# A Minibinder on a Hint Domain

The starting design was a 71-residue minibinder with two strands and a long helix, set against a Hedgehog/Intein (Hint) domain-containing protein from Rhodobacterales.

Target sequence: MKPNTVGRAIGRIPKLRPNSMPARKAGLISGTILLTQEGEIPVEFLSPGDRIITRDAGMVRLKTIQHRRLITRAISFAAGSLGHLRPDQDLVLPAAQMVLLRDWRAKAMFGNDRAMVRADALVDAEFVCDLGPQKMLLHQLGFDAPHVVYAGGLEISCMSDDALELRPAA

Starting design: QNEYLFLYDSEGNIKNMLPFPGPITQEAVDHFKENADAYAAMYAKQTALDAEDDELNEEFADEFGDDEEEQ

Structure prediction before any mutation:
Amino acid sequence: MKPNTVGRAIGRIPKLRPNSMPARKAGLISGTILLTQEGEIPVEFLSPGDRIITRDAGMVRLKTIQHRRLITRAISFAAGSLGHLRPDQDLVLPAAQMVLLRDWRAKAMFGNDRAMVRADALVDAEFVCDLGPQKMLLHQLGFDAPHVVYAGGLEISCMSDDALELRPAA
Amino acid sequence: QNEYLFLYDSEGNIKNMLPFPGPITQEAVDHFKENADAYAAMYAKQTALDAEDDELNEEFADEFGDDEEEQ
């Protein structure tokens, strides 16, 4: 059995990305409700300049909205599947969408009070399901810095690209 | 702001990397070490599935020019 070594780093990591897909494969489908200054708004009705409520920085001005069509695994979340993070109704996210966990799952699965994880890491036998590859139209919200927004009652990362650079994949 | 845990193999290759929004506890470090094989397997599975999606996107890239109903 080969040895495993654990490293720890704080702050910005050199240009190595997690071996997850680029953030361009993250985003929100039409009908997903975002929490904004003006209340709960479906993502397809947002415009640049709208103020989005973020967990990390209060209200932040939306800079851009990109629309991407791509094939990616669709992960369905039954309402309540993530405890008090919910979602508050059934929700679908692309596999690479990063979700903030702050409930018992973060401690149980990752040994920490908080964890940022891919949607596909939350797949279980019954309530969070991988629906397989699907053609999706994603609304990708762009800010001048990474932020966590409230989408369908989940806390999700809305930055399309991390500062980390992905090395060649398989 | 973010802290990261890395899992390396004996050749120094990264076999997993977990970002945490905020401080990492010693319990998280111990948990990651105790479950290293499971984390490496999850990372490998995610990577393989993402590569399959990439192949589909490349195969169908020319078909993504027009507005298209999903059904």
């Amino acid at each position: 059995m080969k040895p495993n070594t654990v490293g720890r780093a704080i702050g910005r990591i050199p240009k190595l990305r997690p071996n997850s897909m680029p953030a361009r494969k993250a985003g929100l489908i039409s009908g997903t409700i975002l929490l904004t200054q003006e209340g709960e708004i479906p993502v397809e009705f947002l415009s640049p300049g709208d103020r989005i409520i973020t967990r990390d920085a209060g209200m932040v001005r939306l800079k851009t909205i990109q629309h991407r069509r791509l094939i990616t695994r669709a992960i369905s979340f039954a309402a309540g599947s993530l405890g008090h993070l919910r979602p508050d109704q059934d929700l679908v996210l692309p596999a690479a969408q990063m979700v903030l966990l702050r409930d018992w799952r973060a401690k149980a699965m990752f040994g920490n009070d908080r964890a940022m994880v891919r949607a596909d890491a939350l797949v279980d036998a019954e309530f969070v399901c991988d629906l397989g590859p699907q053609k999706m139209l994603l609304h990708q919200l762009g800010f001048d810095a990474p932020h966590v927004v409230y989408a369908g009652g989940l806390e999700i990362s809305c930055m399309s690209d991390d500062a980390l650079e992905l090395r060649p994949a398989a | 702001q973010n802290e990261y845990l890395f899992l390396y193999d004996s050749e120094g290759n990264i076999k997993n990397m977990l970002p945490f929004p905020g401080p990492i506890t010693q319990e998280a470090v111990d948990h990651f070490k105790e479950n290293a094989d499971a984390y490496a397997a999850m990372y490998a599975k995610q990577t393989a599935l993402d590569a399959e999606d990439d192949e589909l996107n490349e195969e169908f890239a020319d078909e993504f020019g027009d507005d298209e109903e999903e059904q």

The binder's first strand paired with the target's backbone from Thr5 to Ala9. Its second strand and early helix lay around target Met109 to Met116, and the rest of the helix ran past target Arg118, Arg73 and Ile71. All structures and effects on binding described here were computed, not measured. Each candidate was compared with the template, the best design up to that point.

## Isoleucine 24 to valine, aspartate 53 to glutamate, phenylalanine 64 to leucine, glutamate 68 to leucine

In the binder, Ile24 rested on target Arg8, and Asp53 contacted target Thr72 and formed a salt bridge with Arg73. Phe64 covered target Arg69 to Ile71 and Lys135, while Glu68 grazed Arg69.

Together, the changes were predicted to be helpful, and this candidate became the template. Glu53 kept the Arg73 bridge, added one to target Lys25 and hydrogen-bonded to Thr72. Leu64 retained target Ile71 and Lys135, while Val24 and Leu68 made only glancing contact. Glutamate's longer reach may explain the gain, although no change was isolated.

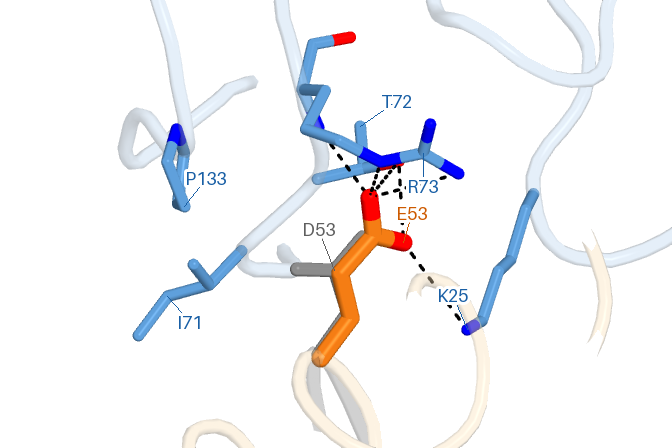
Aspartate 53 to glutamate near target Lys25, Thr72 and Arg73, with the old side chain gray, the new one orange and target residues blue. The close-ups each come from a single predicted structure, whose polar contacts are dashed; the text goes by what most predictions agree on, which may be fewer bonds.

## Tyrosine 8 to threonine, methionine 42 to tryptophan, tyrosine 43 to leucine, glutamate 53 to asparagine

The binder's Tyr8 paired with target Thr5, Met42 brushed target Phe110 and Ala121, and Tyr43 leaned on target Ser20. Glu53 bridged target Lys25 and Arg73.

This combination was predicted to be very harmful, and no reliable pose emerged. Losing the charge at position 53 was a plausible cause, but the other changes could have contributed.

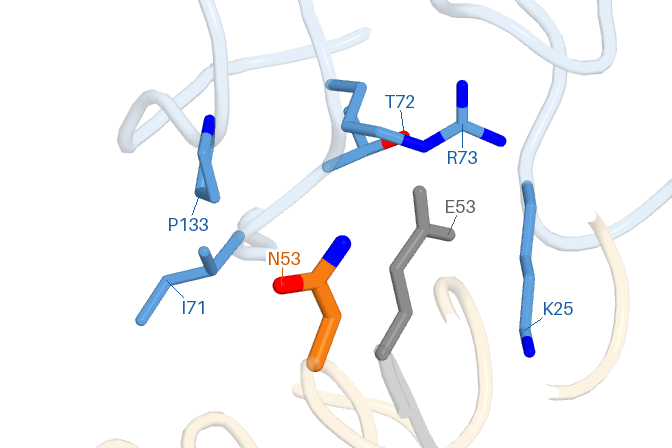
Glutamate 53 to asparagine, with target Lys25, Thr72 and Arg73.

## Tyrosine 8 to phenylalanine, tyrosine 43 to phenylalanine, leucine 56 to lysine, asparagine 57 to histidine

Binder Tyr8 and Tyr43 touched target Thr5 and Ser20, respectively. Leu56 sat against target Ile71 and Pro133, and Asn57 lay along target Leu70 and Ile71, hydrogen-bonding to the latter's backbone.

The prediction was strongly harmful, with the binder's placement left uncertain. Lysine may have suited the nonpolar patch poorly, or histidine may have disrupted the backbone bond, but the effects could not be separated.

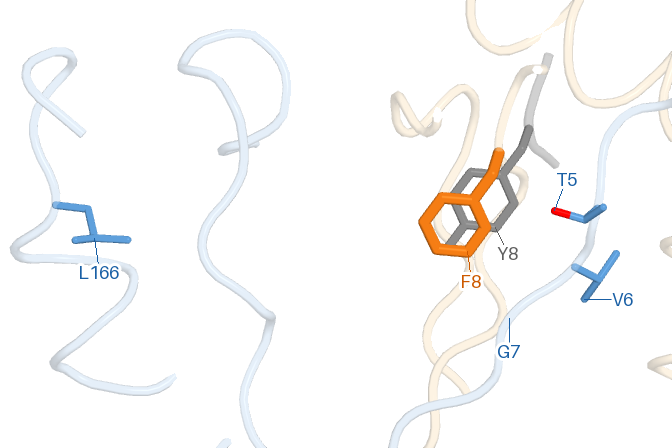
Tyrosine 8 to phenylalanine beside target Thr5, Val6 and Gly7.

## Threonine 25 to isoleucine, aspartate 54 to glutamate, leucine 56 to aspartate, leucine 68 to phenylalanine

The template's Thr25 hydrogen-bonded to target Asn112, and Asp54 formed salt bridges with target Arg24 and Lys25. Leu56 covered target Ile71 and Pro133, while Leu68 skimmed target Arg69.

As a set, these were predicted to be severely harmful and gave no dependable pose. Removing threonine's hydroxyl and placing a charge against nonpolar residues were both possible causes.

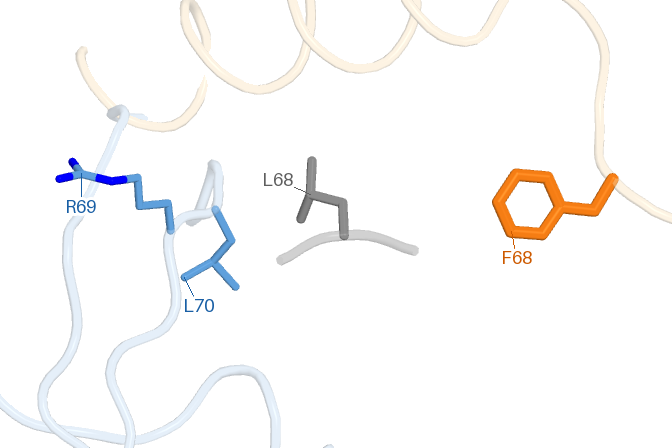
Leucine 68 to phenylalanine near target Arg69 and Leu70, with the candidate laid onto the template's pose.

## Glutamate 53 to glutamine

The binder's Glu53 held target Lys25 and Arg73 through salt bridges and hydrogen-bonded to Thr72.

Alone, this change was predicted to be very harmful. Gln53 still lay against Thr72 and hydrogen-bonded to Arg73, but the bridges vanished, as did the one between binder Asp54 and target Arg24. Because glutamine is nearly the same size as glutamate, the result pointed to the negative charge as the important feature.

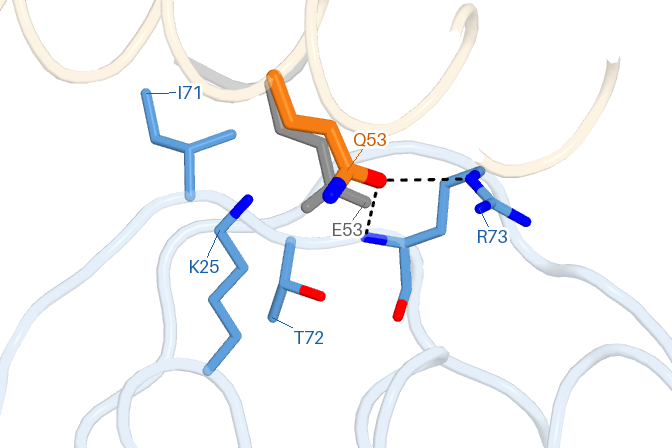
Glutamate 53 to glutamine among target Lys25, Thr72 and Arg73.

## Glutamate 3 to lysine

Binder Glu3 rested on target Ile10 and, in the starting design, had also formed a salt bridge with target Arg8.

Reversing the charge was predicted to be harmful. Lys3 found no lasting contact, and neighboring Asn2 lost its backbone bond to target Gly11. Repulsion from Arg8 may have loosened this end of the strand.

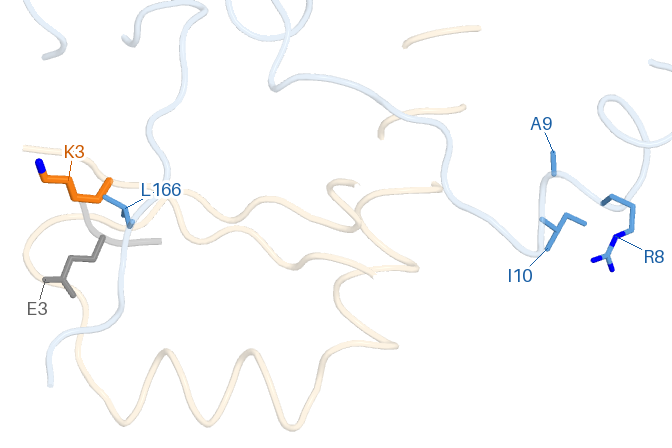
Glutamate 3 to lysine beside target Arg8, Ala9 and Ile10.

## Glutamate 53 to leucine

Here the template's Glu53, with its bonds to target Lys25, Thr72 and Arg73, gave way to a nonpolar side chain.

A strongly harmful effect was predicted. Leu53 touched target Thr72 and Pro133 but made no salt bridges or hydrogen bonds. Packing apparently could not replace an acid at this basic site, in keeping with the glutamine result.

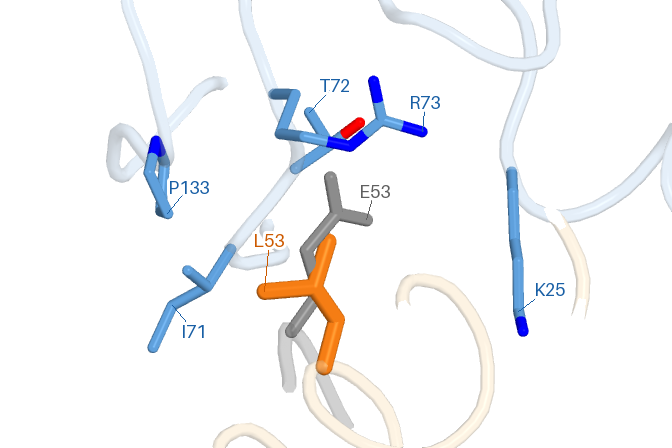
Glutamate 53 to leucine, with target Lys25, Thr72, Arg73 and Pro133.

## Leucine 56 to glutamate

Leu56 of the binder lay on the nonpolar side chains of target Ile71 and Pro133.

Glutamate was predicted to be harmful here. It kept Ile71 but lost Pro133, and binder Leu64 also slipped off Ile71. The patch probably preferred a hydrophobic partner, which would also fit the earlier candidates carrying lysine or aspartate here.

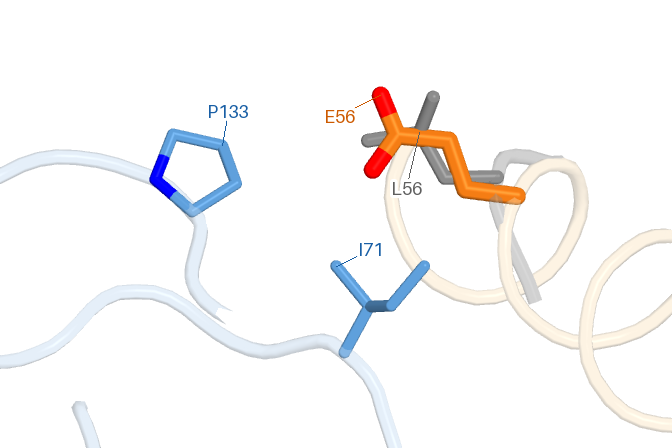
Leucine 56 to glutamate against target Ile71 and Pro133.

## Phenylalanine 6 to isoleucine

Binder Phe6 shared a backbone hydrogen bond with target Gly7, and its ring touched target Leu166.

The swap was predicted to be harmless, with no clear gain, so the template stood. Ile6 preserved the backbone bond and leaned on target Pro14 instead. Either hydrophobic side chain seemed able to support the strand pairing.

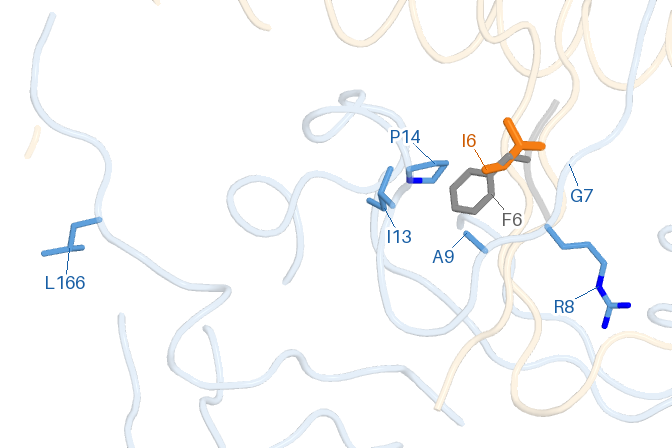
Phenylalanine 6 to isoleucine near target Gly7, Pro14 and Leu166.

## Asparagine 2 to tyrosine

The binder's Asn2 was linked to target Gly11, backbone to backbone.

Tyrosine left the prediction essentially level, a harmless change that was not retained. It kept that bond and reached target Met116, while binder Tyr4 lost touch with target Gly11 and Ile13. The gain and losses may have cancelled.

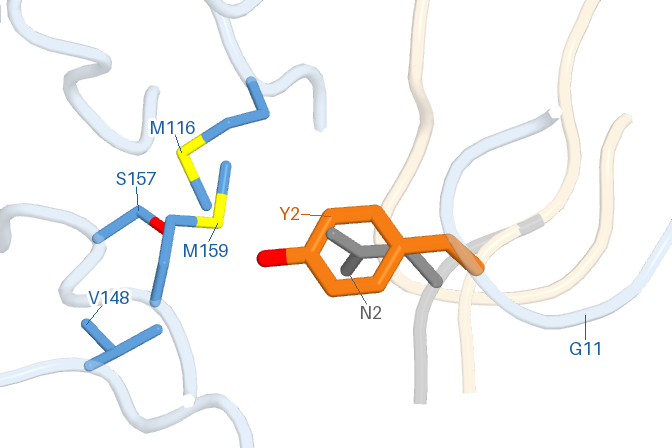
Asparagine 2 to tyrosine, with target Gly11 and Met116.

## Proline 19 to glutamate

On the binder's second strand, Pro19 nestled against target Met21, Met98 and Met116, and formed a backbone hydrogen bond with Met116.

This change was predicted to be helpful and entered the template. Glu19 kept only the packing and backbone bond with Met116 and formed no salt bridge, so its contacts did not explain the gain. Possibly the strand sat more comfortably without proline's rigid ring.

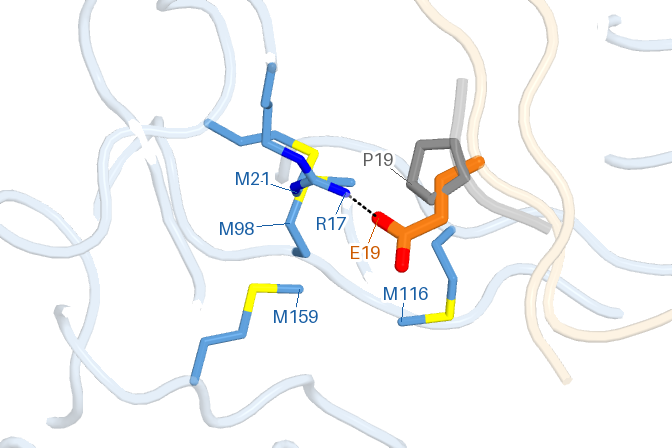
Proline 19 to glutamate near target Arg17, Met21, Met98 and Met116.

## Glutamate 70 to alanine

Near the binder's tail, Glu70 made only fleeting contact with target His67.

Shortening it was predicted to be harmless but no improvement, and the template kept glutamate. Ala70 had no persistent partner, suggesting that this position contributed little to the interface.

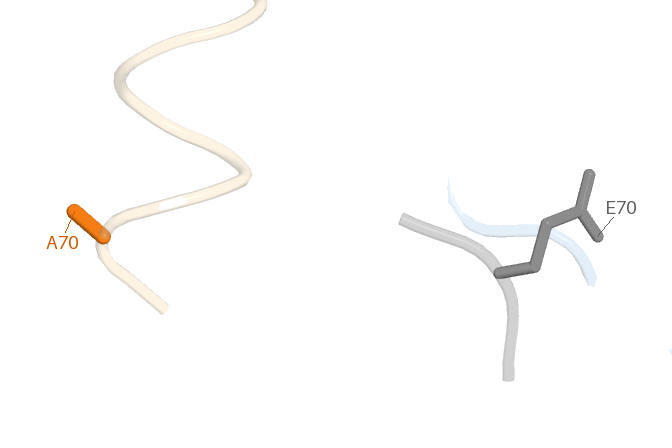
Glutamate 70 to alanine, with the old binder laid onto the new pose and no target residue close enough to draw.

## Tyrosine 39 to phenylalanine

The binder's Tyr39 pressed on target Phe110 and hydrogen-bonded to the backbone of target Met109.

Removing the hydroxyl was predicted to be helpful, and Phe39 was carried forward. The ring stayed on Phe110 without the hydrogen bond, while distant binder Asp67 gained a salt bridge with target Arg69. The hydroxyl's bond may not have repaid the cost of shedding water beside a nonpolar surface.

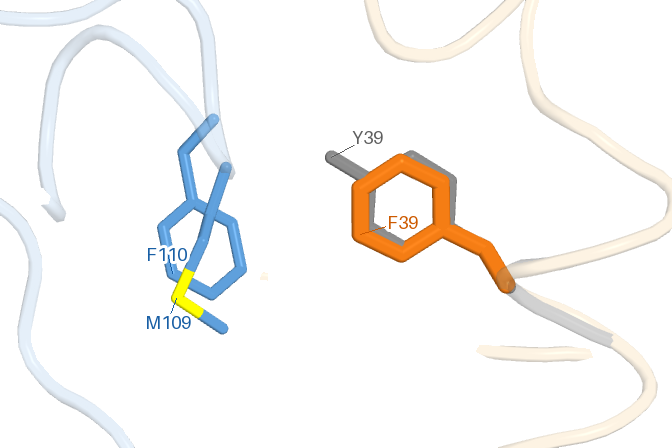
Tyrosine 39 to phenylalanine beside target Met109 and Phe110.

## Phenylalanine 32 to arginine

Phe32, early in the binder's helix, covered target Val6.

Arginine was predicted to be harmful. It still reached Val6, but binder Phe20 lost target Phe110, and binder His31 lost its bond to the backbone of target Met109. A flexible, charged side chain probably supported this hydrophobic region less well than the ring.

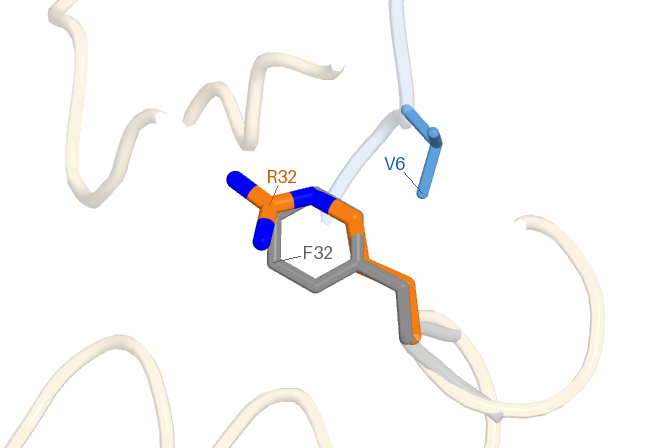
Phenylalanine 32 to arginine against target Val6.

## Valine 24 to proline

Val24, in a binder loop, scarcely reached target Arg8.

The computed effect was harmless and about neutral, so valine stayed. Pro24 settled against Arg8 and binder Thr25 gained a backbone bond to target Asn112, but binder Phe20 lost target Phe110. The loop seemed to accommodate proline without net benefit.

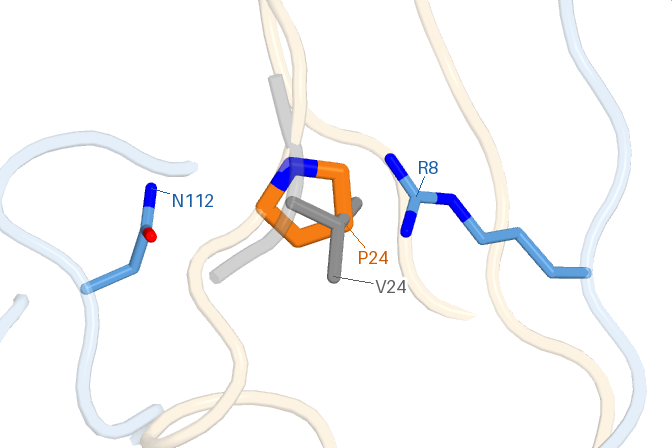
Valine 24 to proline near target Arg8 and Asn112.

## The resulting design

The best design carried Glu19, Val24, Phe39, Glu53, Leu64 and Leu68. It had a confidently modelled interface and was predicted to bind far better than the start.

Final design: QNEYLFLYDSEGNIKNMLEFPGPVTQEAVDHFKENADAFAAMYAKQTALDAEEDELNEEFADELGDDLEEQ

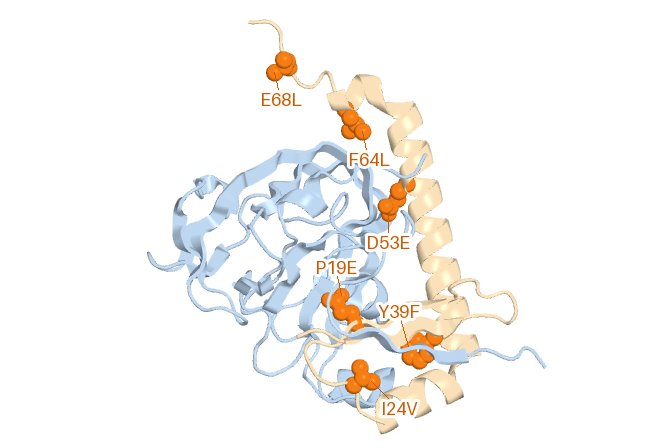
The final complex, with the target pale blue, the binder pale orange and side chains differing from the start as orange spheres.

## What this target wants

The predictions favored an acid at binder position 53, where glutamate reached both target Lys25 and Arg73, flanked by Asp50 and Asp54. They also favored nonpolar side chains on nonpolar surfaces: Leu56 on target Ile71 and Pro133, Phe32 on target Val6, and Phe39, without a hydroxyl, on target Phe110.

Backbone pairing along binder positions 2 to 8 and at 19 completed the modelled interface, with glutamate preferred over lysine at 3 and over proline at 19. Positions 2, 6, 24 and 70 tolerated the alternatives tried. The changes to avoid, by these predictions, were a neutral residue at 53, a positive charge near target Arg8, and charged replacements at 32 or 56.